User: I'd like to work through some edits to a nanobody, one round at a time. The target is a stress-response A/B barrel domain-containing protein from Bacillota, possibly just one domain of it: MKHIVLIKLKERTEENQSAVAGILKKMNVLTIPYVHSFYVGEDFLNSDRSYDVLLEVDLDKNDLEKYASNPFHLMIKKEFAPYMDHSVTIDVD
The starting nanobody, numbered straight along the chain, is: QVQLVESGGGLVQAGGSLRLSCAASGSLSKTGITGWYRQAPGKQRELVAAITYRGNTAYADSVKGRFTLSRDNAKNTVYLQMNSLKPEDTAVYYCNVFDDGDYWGQGTQVTVSS

The two are predicted to dock like this:
Amino acid sequence: MKHIVLIKLKERTEENQSAVAGILKKMNVLTIPYVHSFYVGEDFLNSDRSYDVLLEVDLDKNDLEKYASNPFHLMIKKEFAPYMDHSVTIDVD
Amino acid sequence: QVQLVESGGGLVQAGGSLRLSCAASGSLSKTGITGWYRQAPGKQRELVAAITYRGNTAYADSVKGRFTLSRDNAKNTVYLQMNSLKPEDTAVYYCNVFDDGDYWGQGTQVTVSS
């Protein structure tokens, strides 16, 4: 399944967008063993309807709670929280 | 380009304490993460603790409550305080920095005798 997060920044700048994307990309090297892949994207359009950073997590549906409570995942969320205004999520097969 | 120098390993009895240091040359970016990994003989290297640029920390369940990370930004050094050590903590401990590249120290041996 895919767990997809769209992040809206408090201040949309190239520096802030790149910082959050860079922080999120560390998820790949933290070796969360039951996650199949991470994808991080930076929005380029910056329209009135745009969000600023995309996170896509590919994992088994049964591992979602383990992912949500993983201490290294939570550390990453704390690290970028000062940049974040809000986020929205979707979970799909 | 980052070079990492680890220190503080050694031999200690169970229940004892050690403090590991990881000194980095150069500056880390705002996205850099410093981790402590360990590898026991015949086992895979495992992440035991990590600290972010902003000082957020996380610990593997096996060391939570016993190990504490701290950072001295002026010295560009990360410390791992290891308390209540157990024989199962015996391993080579590696400092890792993931930033614009993946950087590893040479490792420091920690041996906990029963």
């Amino acid at each position: 399944m895919k767990h997809i997060v769209l992040i809206k920044l408090k201040e949309r700048t190239e520096e802030n967008q790149s910082a959050v994307a860079g922080i999120l990309k560390k998820m790949n090297v933290l070796t969360i063993p039951y996650v199949h892949s991470f994808y991080v994207g930076e929005d380029f359009l910056n329209s009135d309807r745009s969000y600023d950073v995309l996170l896509e997590v590919d994992l088994d549906k049964n591992d979602l709670e383990k992912y949500a409570s993983n201490p290294f995942h939570l550390m990453i969320k704390k690290e970028f929280a000062p940049y974040m205004d809000h986020s929205v999520t979707i979970d799909v097969d | 380009q980052v070079q990492l120098v680890e220190s503080g390993g050694g031999l200690v009895q169970a229940g004892g304490s050690l403090r590991l240091s990881c000194a980095a040359s150069g500056s880390l970016s705002k996205t850099g993460i410093t981790g402590w990994y360990r590898q026991a003989p015949g086992k895979q290297r495992e992440l035991v603790a990590a600290i972010t640029y902003r000082g957020n920390t996380a610990y593997a369940d096996s060391v939570k409550g016993r190990f504490t990370l701290s950072r001295d930004n002026a010295k560009n050094t990360v410390y791992l305080q290891m308390n209540s050590l157990k024989p199962e903590d015996t391993a080579v401990y590696y400092c890792n920095v993931f930033d614009d590249g993946d950087y590893w120290g040479q490792g420091t041996q920690v041996t906990v005798s029963s």
Where does it sit?

Advisor: Mostly against target helices. Ala19, Ile23, Phe72 and Met75 offer a nonpolar surface, Lys26, Lys78 and Glu79 add charge, and the loop residues Val29 and Leu30 lie at one side. On the binder, CDR1 places Thr31 on Ala19 and Ile23, with hydrogen bonds to Lys26, and Ile33 on Lys26 and Met75. CDR2 supplies Ala50, Thr52, Arg54, Asn56 and Ala58. Framework Leu47 and CDR3 Phe98 complete the contact. All the structures and binding effects we'll discuss are computed, not measured, and may be wrong.

User: The first round has two CDR2 edits, asparagine 56 to phenylalanine and tyrosine 59 to glutamate. Is binding tightened or loosened?

Advisor: Tightened, by the model's estimate, so both edits carry forward into the current lead. Asn56 lay on the target's Lys78 and hydrogen-bonded to Glu79. Phe56 gives up that bond but rests on both residues, and its larger ring may offer more contact. Residue 59 only grazes Pro71 and Phe72 before and after. The edits came together, so their shares can't be separated.

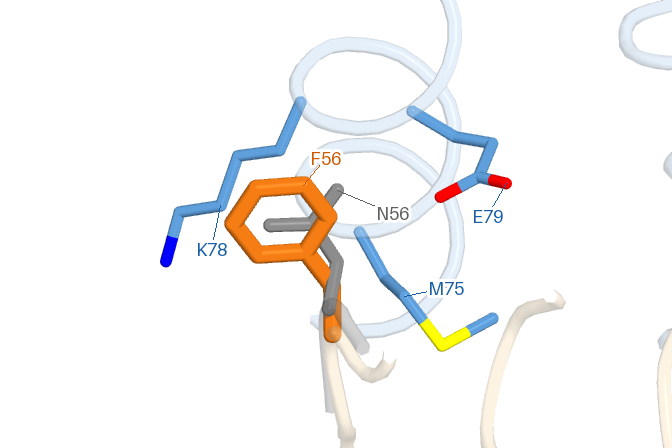
Asparagine 56 to phenylalanine near target Met75, Lys78 and Glu79, with the old side chain in gray, the new one in orange and the target's residues in blue. Here and below, any dashes link polar atoms that lie close in one sampled model; a bond that most other predictions lack is treated as absent in the text.

User: Next, alanine 50 to leucine with tyrosine 53 to isoleucine, both in CDR2. In the computational model, does the pair tighten or loosen the complex?

Advisor: It loosens the modelled complex severely, and the lead stays as it was. Leu50 still touches the target's Phe72 and Met75, as Ala50 did. At 53, the tyrosine's backbone hydrogen bond to Glu79 disappears, leaving isoleucine with only a glancing contact. The bulkier Leu50 may also fit poorly where alanine was, but the pair doesn't show which edit does the harm.

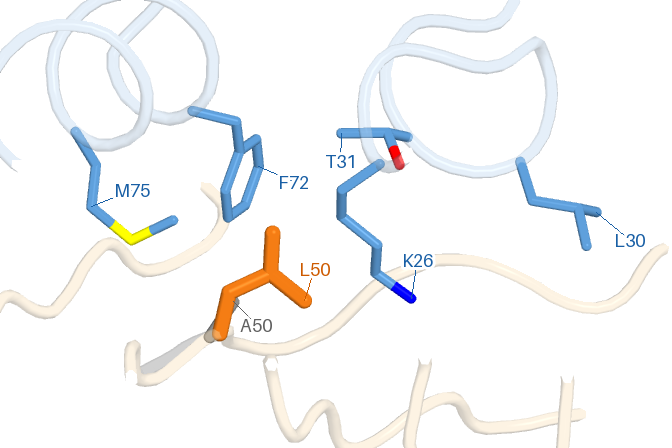
Alanine 50 to leucine, with target Lys26, Leu30, Thr31, Phe72 and Met75.

User: I only have budget for variants that improve binding. Does arginine 54 to histidine qualify?

Advisor: It doesn't; predicted binding goes down, so arginine stays. In the lead, Arg54 lies on the target's Glu79 and Pro82, and both its backbone and its side chain hydrogen-bond to Glu79. His54 keeps a hydrogen bond to Glu79 but loses Pro82. Binder residues Thr31 and Tyr53 each lose a contact too. Histidine is shorter and less reliably charged than arginine, which probably suits it less to a spot beside a glutamate.

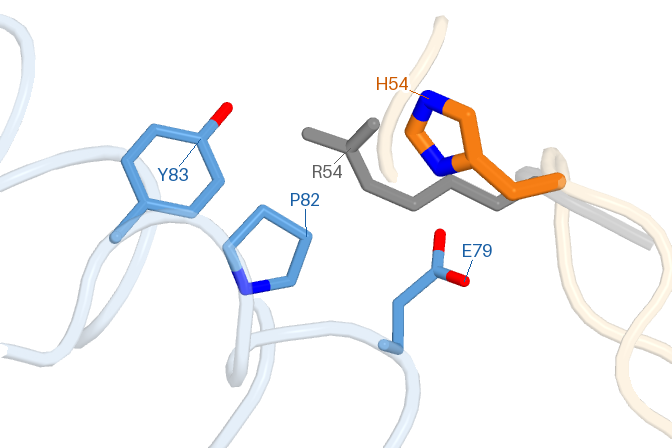
Arginine 54 to histidine, with target Glu79, Pro82 and Tyr83.

User: Characterise the effect of arginine 54 to lysine together with phenylalanine 56 to leucine.

Advisor: Strongly unfavourable: binding is predicted to suffer badly, and neither edit is kept. Leu56 still rests on the target's Lys78 and Glu79, whereas Lys54 holds no steady contact at all. Thr31, over in CDR1, also loses its packing on Ala19, Gly22 and Ile23. Lysine keeps arginine's positive charge, so charge alone seems not to be enough at 54, though the paired edit leaves that uncertain.

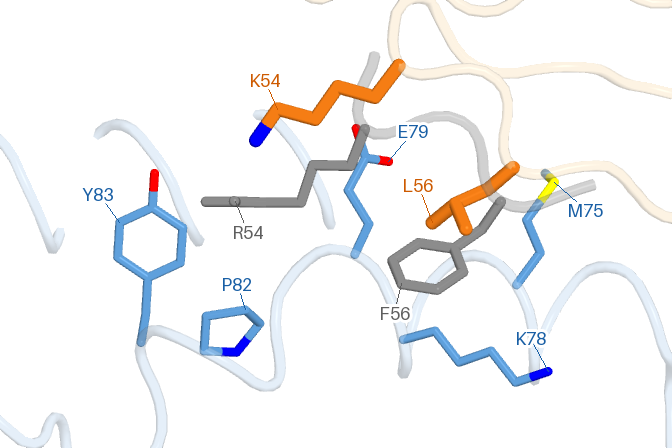
Arginine 54 to lysine and phenylalanine 56 to leucine, with target Met75, Lys78, Glu79, Pro82 and Tyr83.

User: Now a single CDR2 edit, threonine 52 to isoleucine. Does it gain or lose affinity relative to the current lead?

Advisor: It loses a great deal of affinity, according to the prediction, and the lead is unchanged. Thr52 touches the target's Met75 and Glu79 and hydrogen-bonds to Glu79. Isoleucine has no group on its side chain that could make that bond, which is a likely part of the problem. The model can't place the variant reliably, so its new contacts can't be read.

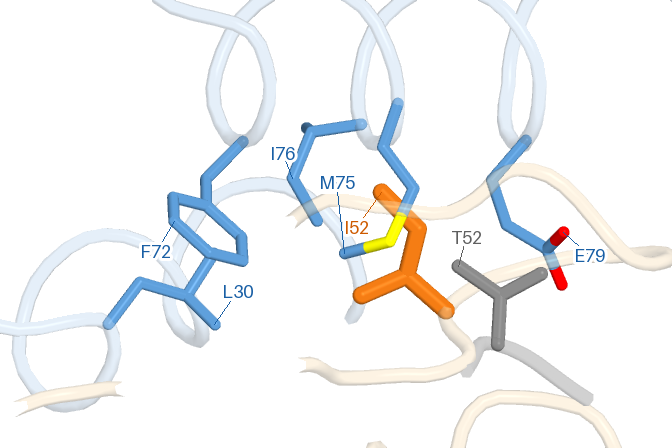
Threonine 52 to isoleucine, laid onto the earlier design's pose, with target Leu30, Phe72, Met75, Ile76 and Glu79.

User: Summarise the binding consequence of phenylalanine 56 to tyrosine.

Advisor: Essentially unaltered binding, as predicted, so phenylalanine stays in the lead. Both side chains lie on the target's Lys78 and Glu79. Tyrosine keeps the aromatic ring and adds a hydroxyl, which makes no new contact here; that probably explains the tie.

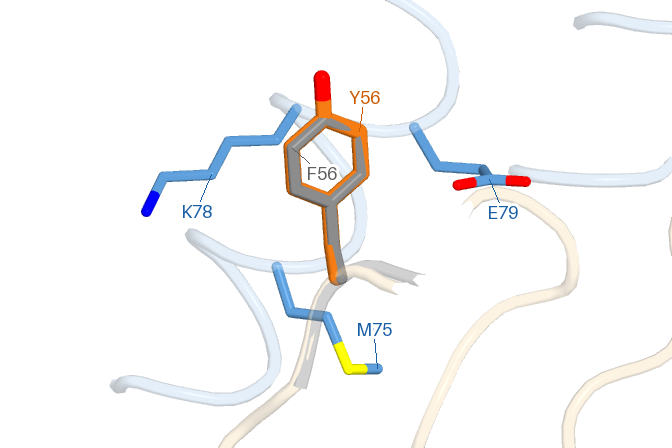
Phenylalanine 56 to tyrosine, with target Met75, Lys78 and Glu79.

User: Back to 52, with threonine to valine. Is binding tightened or loosened?

Advisor: Loosened, and by a wide margin in the prediction; threonine remains. Val52 is close to threonine in size and still touches the target's Met75 and Glu79, but the hydrogen bond to Glu79 is gone. Ile33 picks up a contact with Leu30 that doesn't make up for it. Because the packing survives, the missing hydroxyl is the likeliest cause.

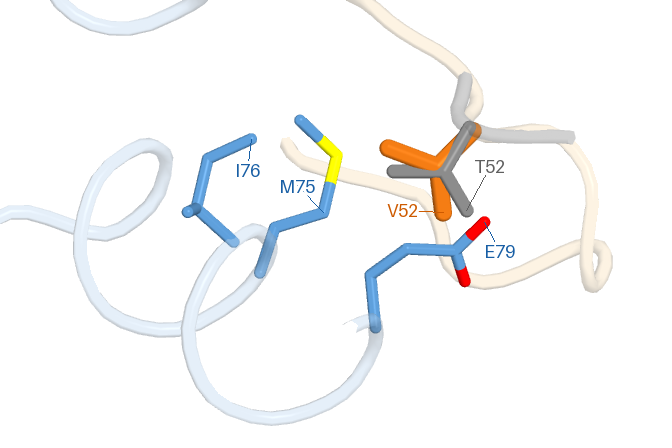
Threonine 52 to valine, with target Met75, Ile76 and Glu79.

User: And threonine 52 to alanine? Does the modelled complex tighten or loosen?

Advisor: It loosens heavily in the model, and the lead holds. Ala52 still reaches the target's Met75 and Glu79, again without the hydrogen bond, and Ile33 gains contact with Met75. Valine and alanine differ in size yet share the same loss, which strengthens the inference that the bond to Glu79 matters.

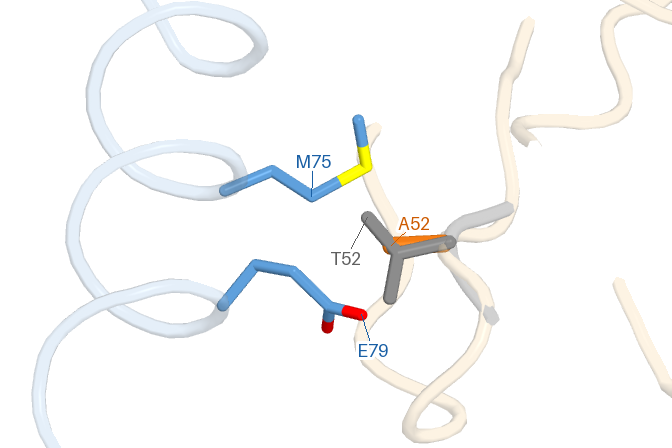
Threonine 52 to alanine, with target Met75 and Glu79.

User: Over to CDR1: isoleucine 33 to aspartate. Does this one qualify for a budget reserved for improvements?

Advisor: It doesn't; binding is predicted to go down, and isoleucine stays. Ile33 rests on the target's Lys26 in the lead. With aspartate the whole binding pose shifts, residue 33 hydrogen-bonds to Asn70 instead, and Thr31 loses Ala19, Gly22 and Ile23. A charged side chain is probably a poor replacement for a nonpolar one here, even with a lysine nearby.

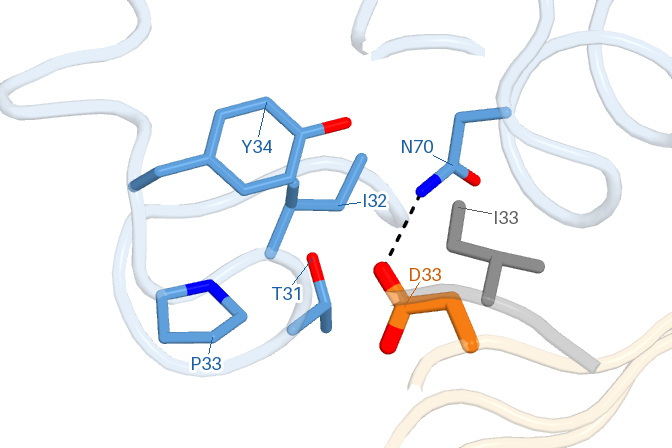
Isoleucine 33 to aspartate, with the old binder laid onto the new pose and target Thr31, Ile32, Pro33, Tyr34 and Asn70 drawn.

User: Next is a pair, lysine 30 to arginine in CDR1 and phenylalanine 98 to leucine in CDR3. Characterise the effect.

Advisor: Favourable: binding is predicted to improve, and both edits join the current lead. Lys30 only grazed the target's Glu79, while Arg30 forms a salt bridge with Glu15, a plausible source of the gain. Leu98 covers the same residues as Phe98, Lys26 and Val29. Tyr37 loses a hydrogen bond to the backbone of Val29. The two edits weren't separated, so neither can claim the credit.

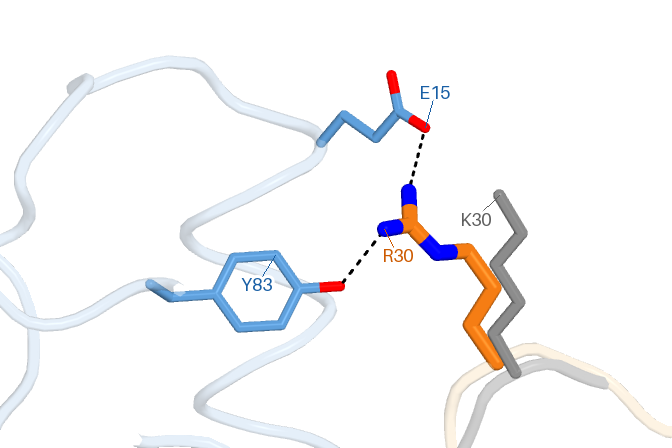
Lysine 30 to arginine, with target Glu15 and Tyr83.

User: On that new lead, tyrosine 53 to asparagine with threonine 57 to serine. Is affinity gained or lost?

Advisor: Lost, in the prediction, so neither edit is kept. Tyr53's backbone hydrogen bond to the target's Glu79 goes, and Asn53 only brushes that residue. Position 57 has a marginal contact with Met75 either way. The lost bond is the visible change and may be the reason, although the edits weren't tried apart.

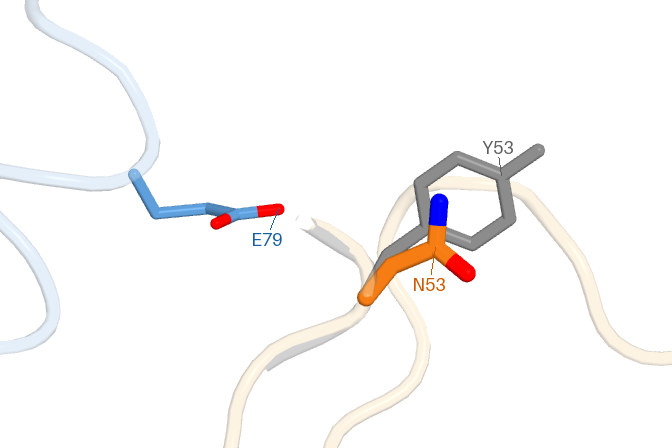
Tyrosine 53 to asparagine, with target Glu79.

User: Phenylalanine 56 to tyrosine comes round again, now on the updated lead. What is the binding consequence?

Advisor: Unaltered binding, more or less, is again the prediction, and phenylalanine stays. The ring still lies on the target's Lys78 and Glu79. The changes at 30 and 98 don't appear to alter how this position treats the extra hydroxyl.

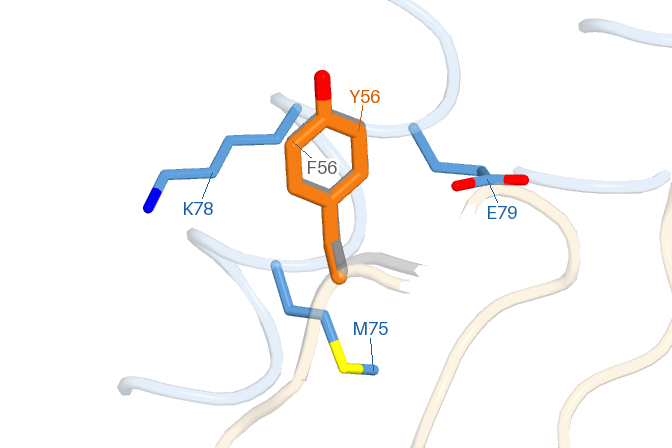
Phenylalanine 56 to tyrosine in the updated lead, with target Met75, Lys78 and Glu79.

User: Same position, phenylalanine 56 to glutamate. Tightened or loosened?

Advisor: Loosened, with a large predicted drop, so the lead stands. Glu56 keeps the target's Lys78 but loses Glu79, and two negative charges would be expected to repel. Other contacts go as well: Leu47 with Leu30, Tyr53's backbone bond to Glu79, and Ala58 with Phe72. Ile33 gains Phe72. The opposite charge on Lys78 evidently doesn't rescue the modelled interface.

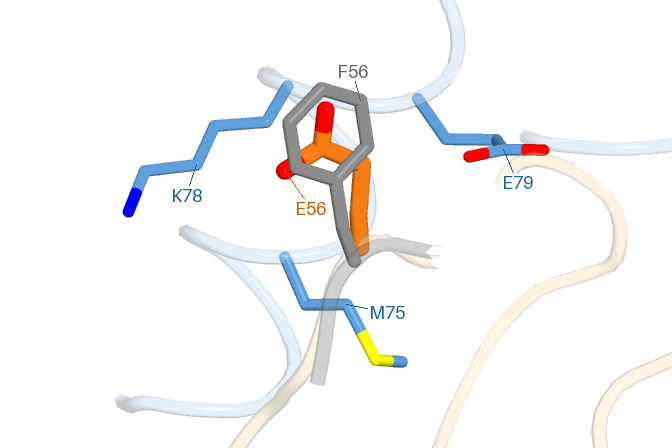
Phenylalanine 56 to glutamate, with target Met75, Lys78 and Glu79.

User: What does the model make of threonine 31 to glutamine plus arginine 54 to tryptophan? Tighter or looser?

Advisor: Much looser, in the model, and both original residues stay. Thr31 packs on the target's Ala19, Gly22 and Ile23 and hydrogen-bonds to Lys26, while Arg54 is anchored at Glu79 and Pro82. The variant can't be placed reliably, so the contacts don't explain the result. Both edits add bulk or length at well-used positions, but which one hurts is unknown.

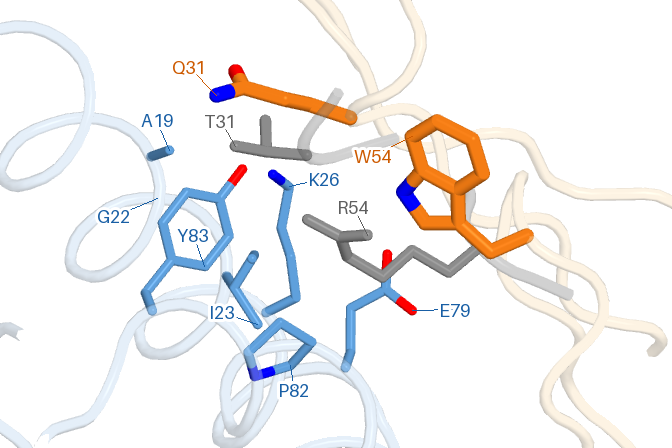
Threonine 31 to glutamine and arginine 54 to tryptophan, laid onto the earlier design's pose, with target Ala19, Gly22, Ile23, Lys26, Glu79, Pro82 and Tyr83.

User: Does phenylalanine 56 to methionine earn a place in an improvements-only budget?

Advisor: It doesn't; predicted binding is about flat, and the lead is unchanged. Met56 covers the target's Lys78 and Glu79 just as phenylalanine does. Arg54's side chain gains a hydrogen bond to the backbone of Lys78, while Tyr53's backbone bond to Glu79 is lost, so the two may offset each other. A long, flexible nonpolar chain seems able to stand in for the ring.

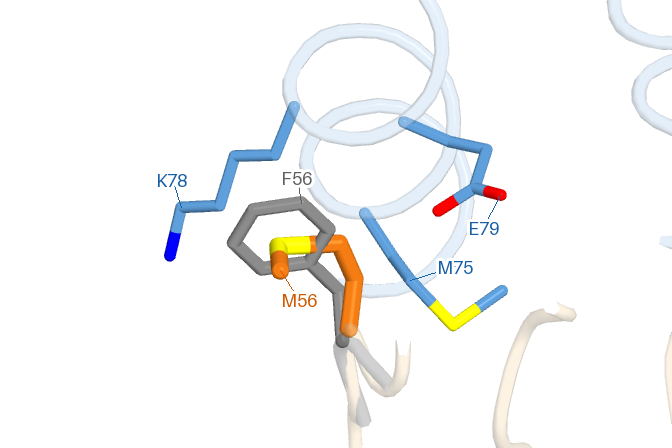
Phenylalanine 56 to methionine, with target Met75, Lys78 and Glu79.

User: Characterise arginine 54 to phenylalanine with glutamate 59 to serine.

Advisor: Unfavourable: binding is predicted to suffer, and neither edit is adopted. Phe54 keeps the backbone hydrogen bond to the target's Glu79 and trades Pro82 for Tyr83, but the side chain's own bond to Glu79 is gone. An uncharged ring can't replace arginine's charge beside a glutamate, a probable reason. Residue 59 still only skims Pro71 and Phe72, and its share is unresolved.

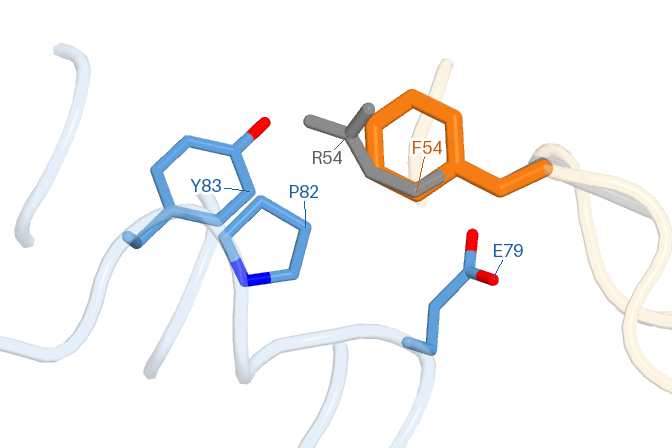
Arginine 54 to phenylalanine, with target Glu79, Pro82 and Tyr83.

User: And arginine 54 to aspartate with phenylalanine 56 to proline? Is affinity gained or lost?

Advisor: A great deal is lost, on the prediction, and the lead remains. Neither new residue can be placed reliably, so there are no new contacts to interpret. Aspartate does reverse the charge facing the target's Glu79, which would be expected to hurt, and proline lacks the reach of phenylalanine. Their effects can't be told apart.

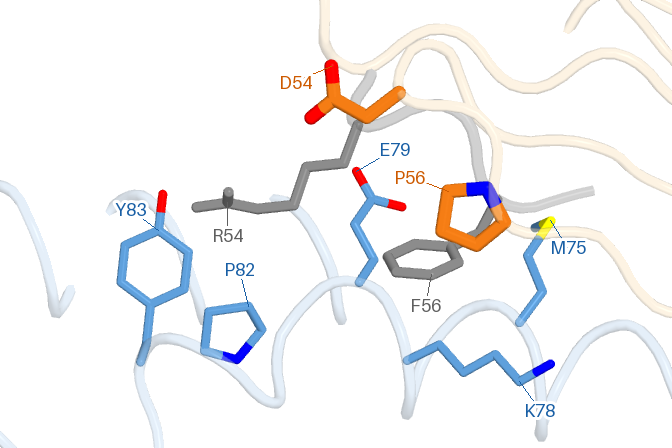
Arginine 54 to aspartate and phenylalanine 56 to proline, with target Met75, Lys78, Glu79, Pro82 and Tyr83.

User: Summarise the consequence of alanine 58 to methionine, at the end of CDR2.

Advisor: Enhanced binding, as predicted, so Met58 enters the lead. Alanine already touched the target's Pro71, Phe72 and Met75; methionine touches the same three with a longer nonpolar side chain, which probably covers them better. Ile33 also gains Phe72. Leu47 loses Leu30 and Leu98 loses Val29, but the predicted balance is still positive. As a single edit, this gain belongs to position 58.

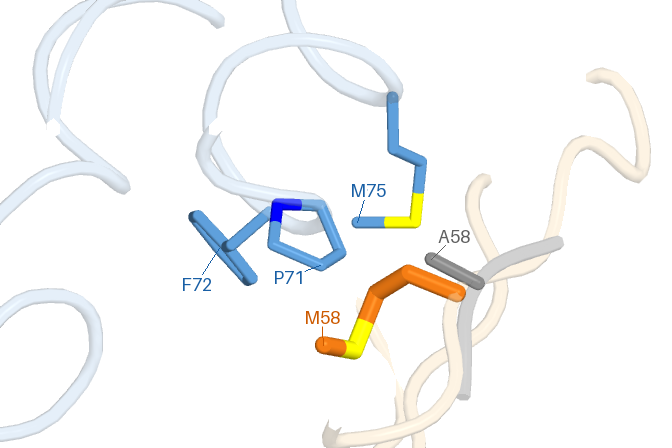
Alanine 58 to methionine, with target Pro71, Phe72 and Met75.

User: So which design comes out on top?

Advisor: This one, predicted to bind far better than the starting nanobody. It carries Arg30, Phe56, Met58, Glu59 and Leu98: QVQLVESGGGLVQAGGSLRLSCAASGSLSRTGITGWYRQAPGKQRELVAAITYRGFTMEADSVKGRFTLSRDNAKNTVYLQMNSLKPEDTAVYYCNVLDDGDYWGQGTQVTVSS

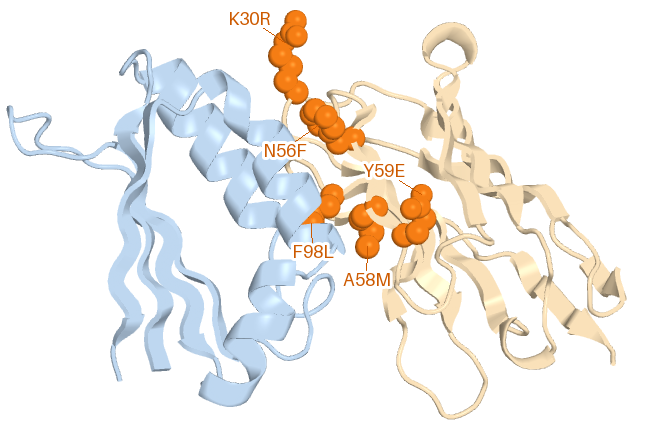
The whole final complex, with the target in pale blue, the binder in pale orange and the side chains that differ from the start as orange spheres.

User: What does this target want from a binder, then?

Advisor: The predictions favor a CDR2 that meets both the nonpolar helix surface and Glu79. Position 52 gives the clearest lesson: keep threonine, because isoleucine, valine and alanine all fare far worse without its hydrogen bond to Glu79. At 54, keep arginine. Histidine alone is worse, and lysine, tryptophan, phenylalanine and aspartate all fall short in pairs.

Position 56 wants a sizeable side chain over Lys78 and Glu79. Phenylalanine, tyrosine and methionine come out nearly equal, while glutamate should be avoided. Position 58 rewards a long nonpolar residue, methionine, against Pro71, Phe72 and Met75.

In CDR1, isoleucine at 33 is favored over aspartate. Thr31 is well connected to Ala19, Ile23 and Lys26 and looks worth keeping, though it was only changed alongside Arg54. Arg30 with Leu98 helps as a pair, perhaps through the salt bridge to Glu15.

Some questions stay open. Leu50 was tried only with an edit at 53, and both replacements of Tyr53 came in losing pairs. Tyr53's backbone bond to Glu79 may help, yet Met56 lost it at no clear predicted cost. The value of Glu59 was never isolated either.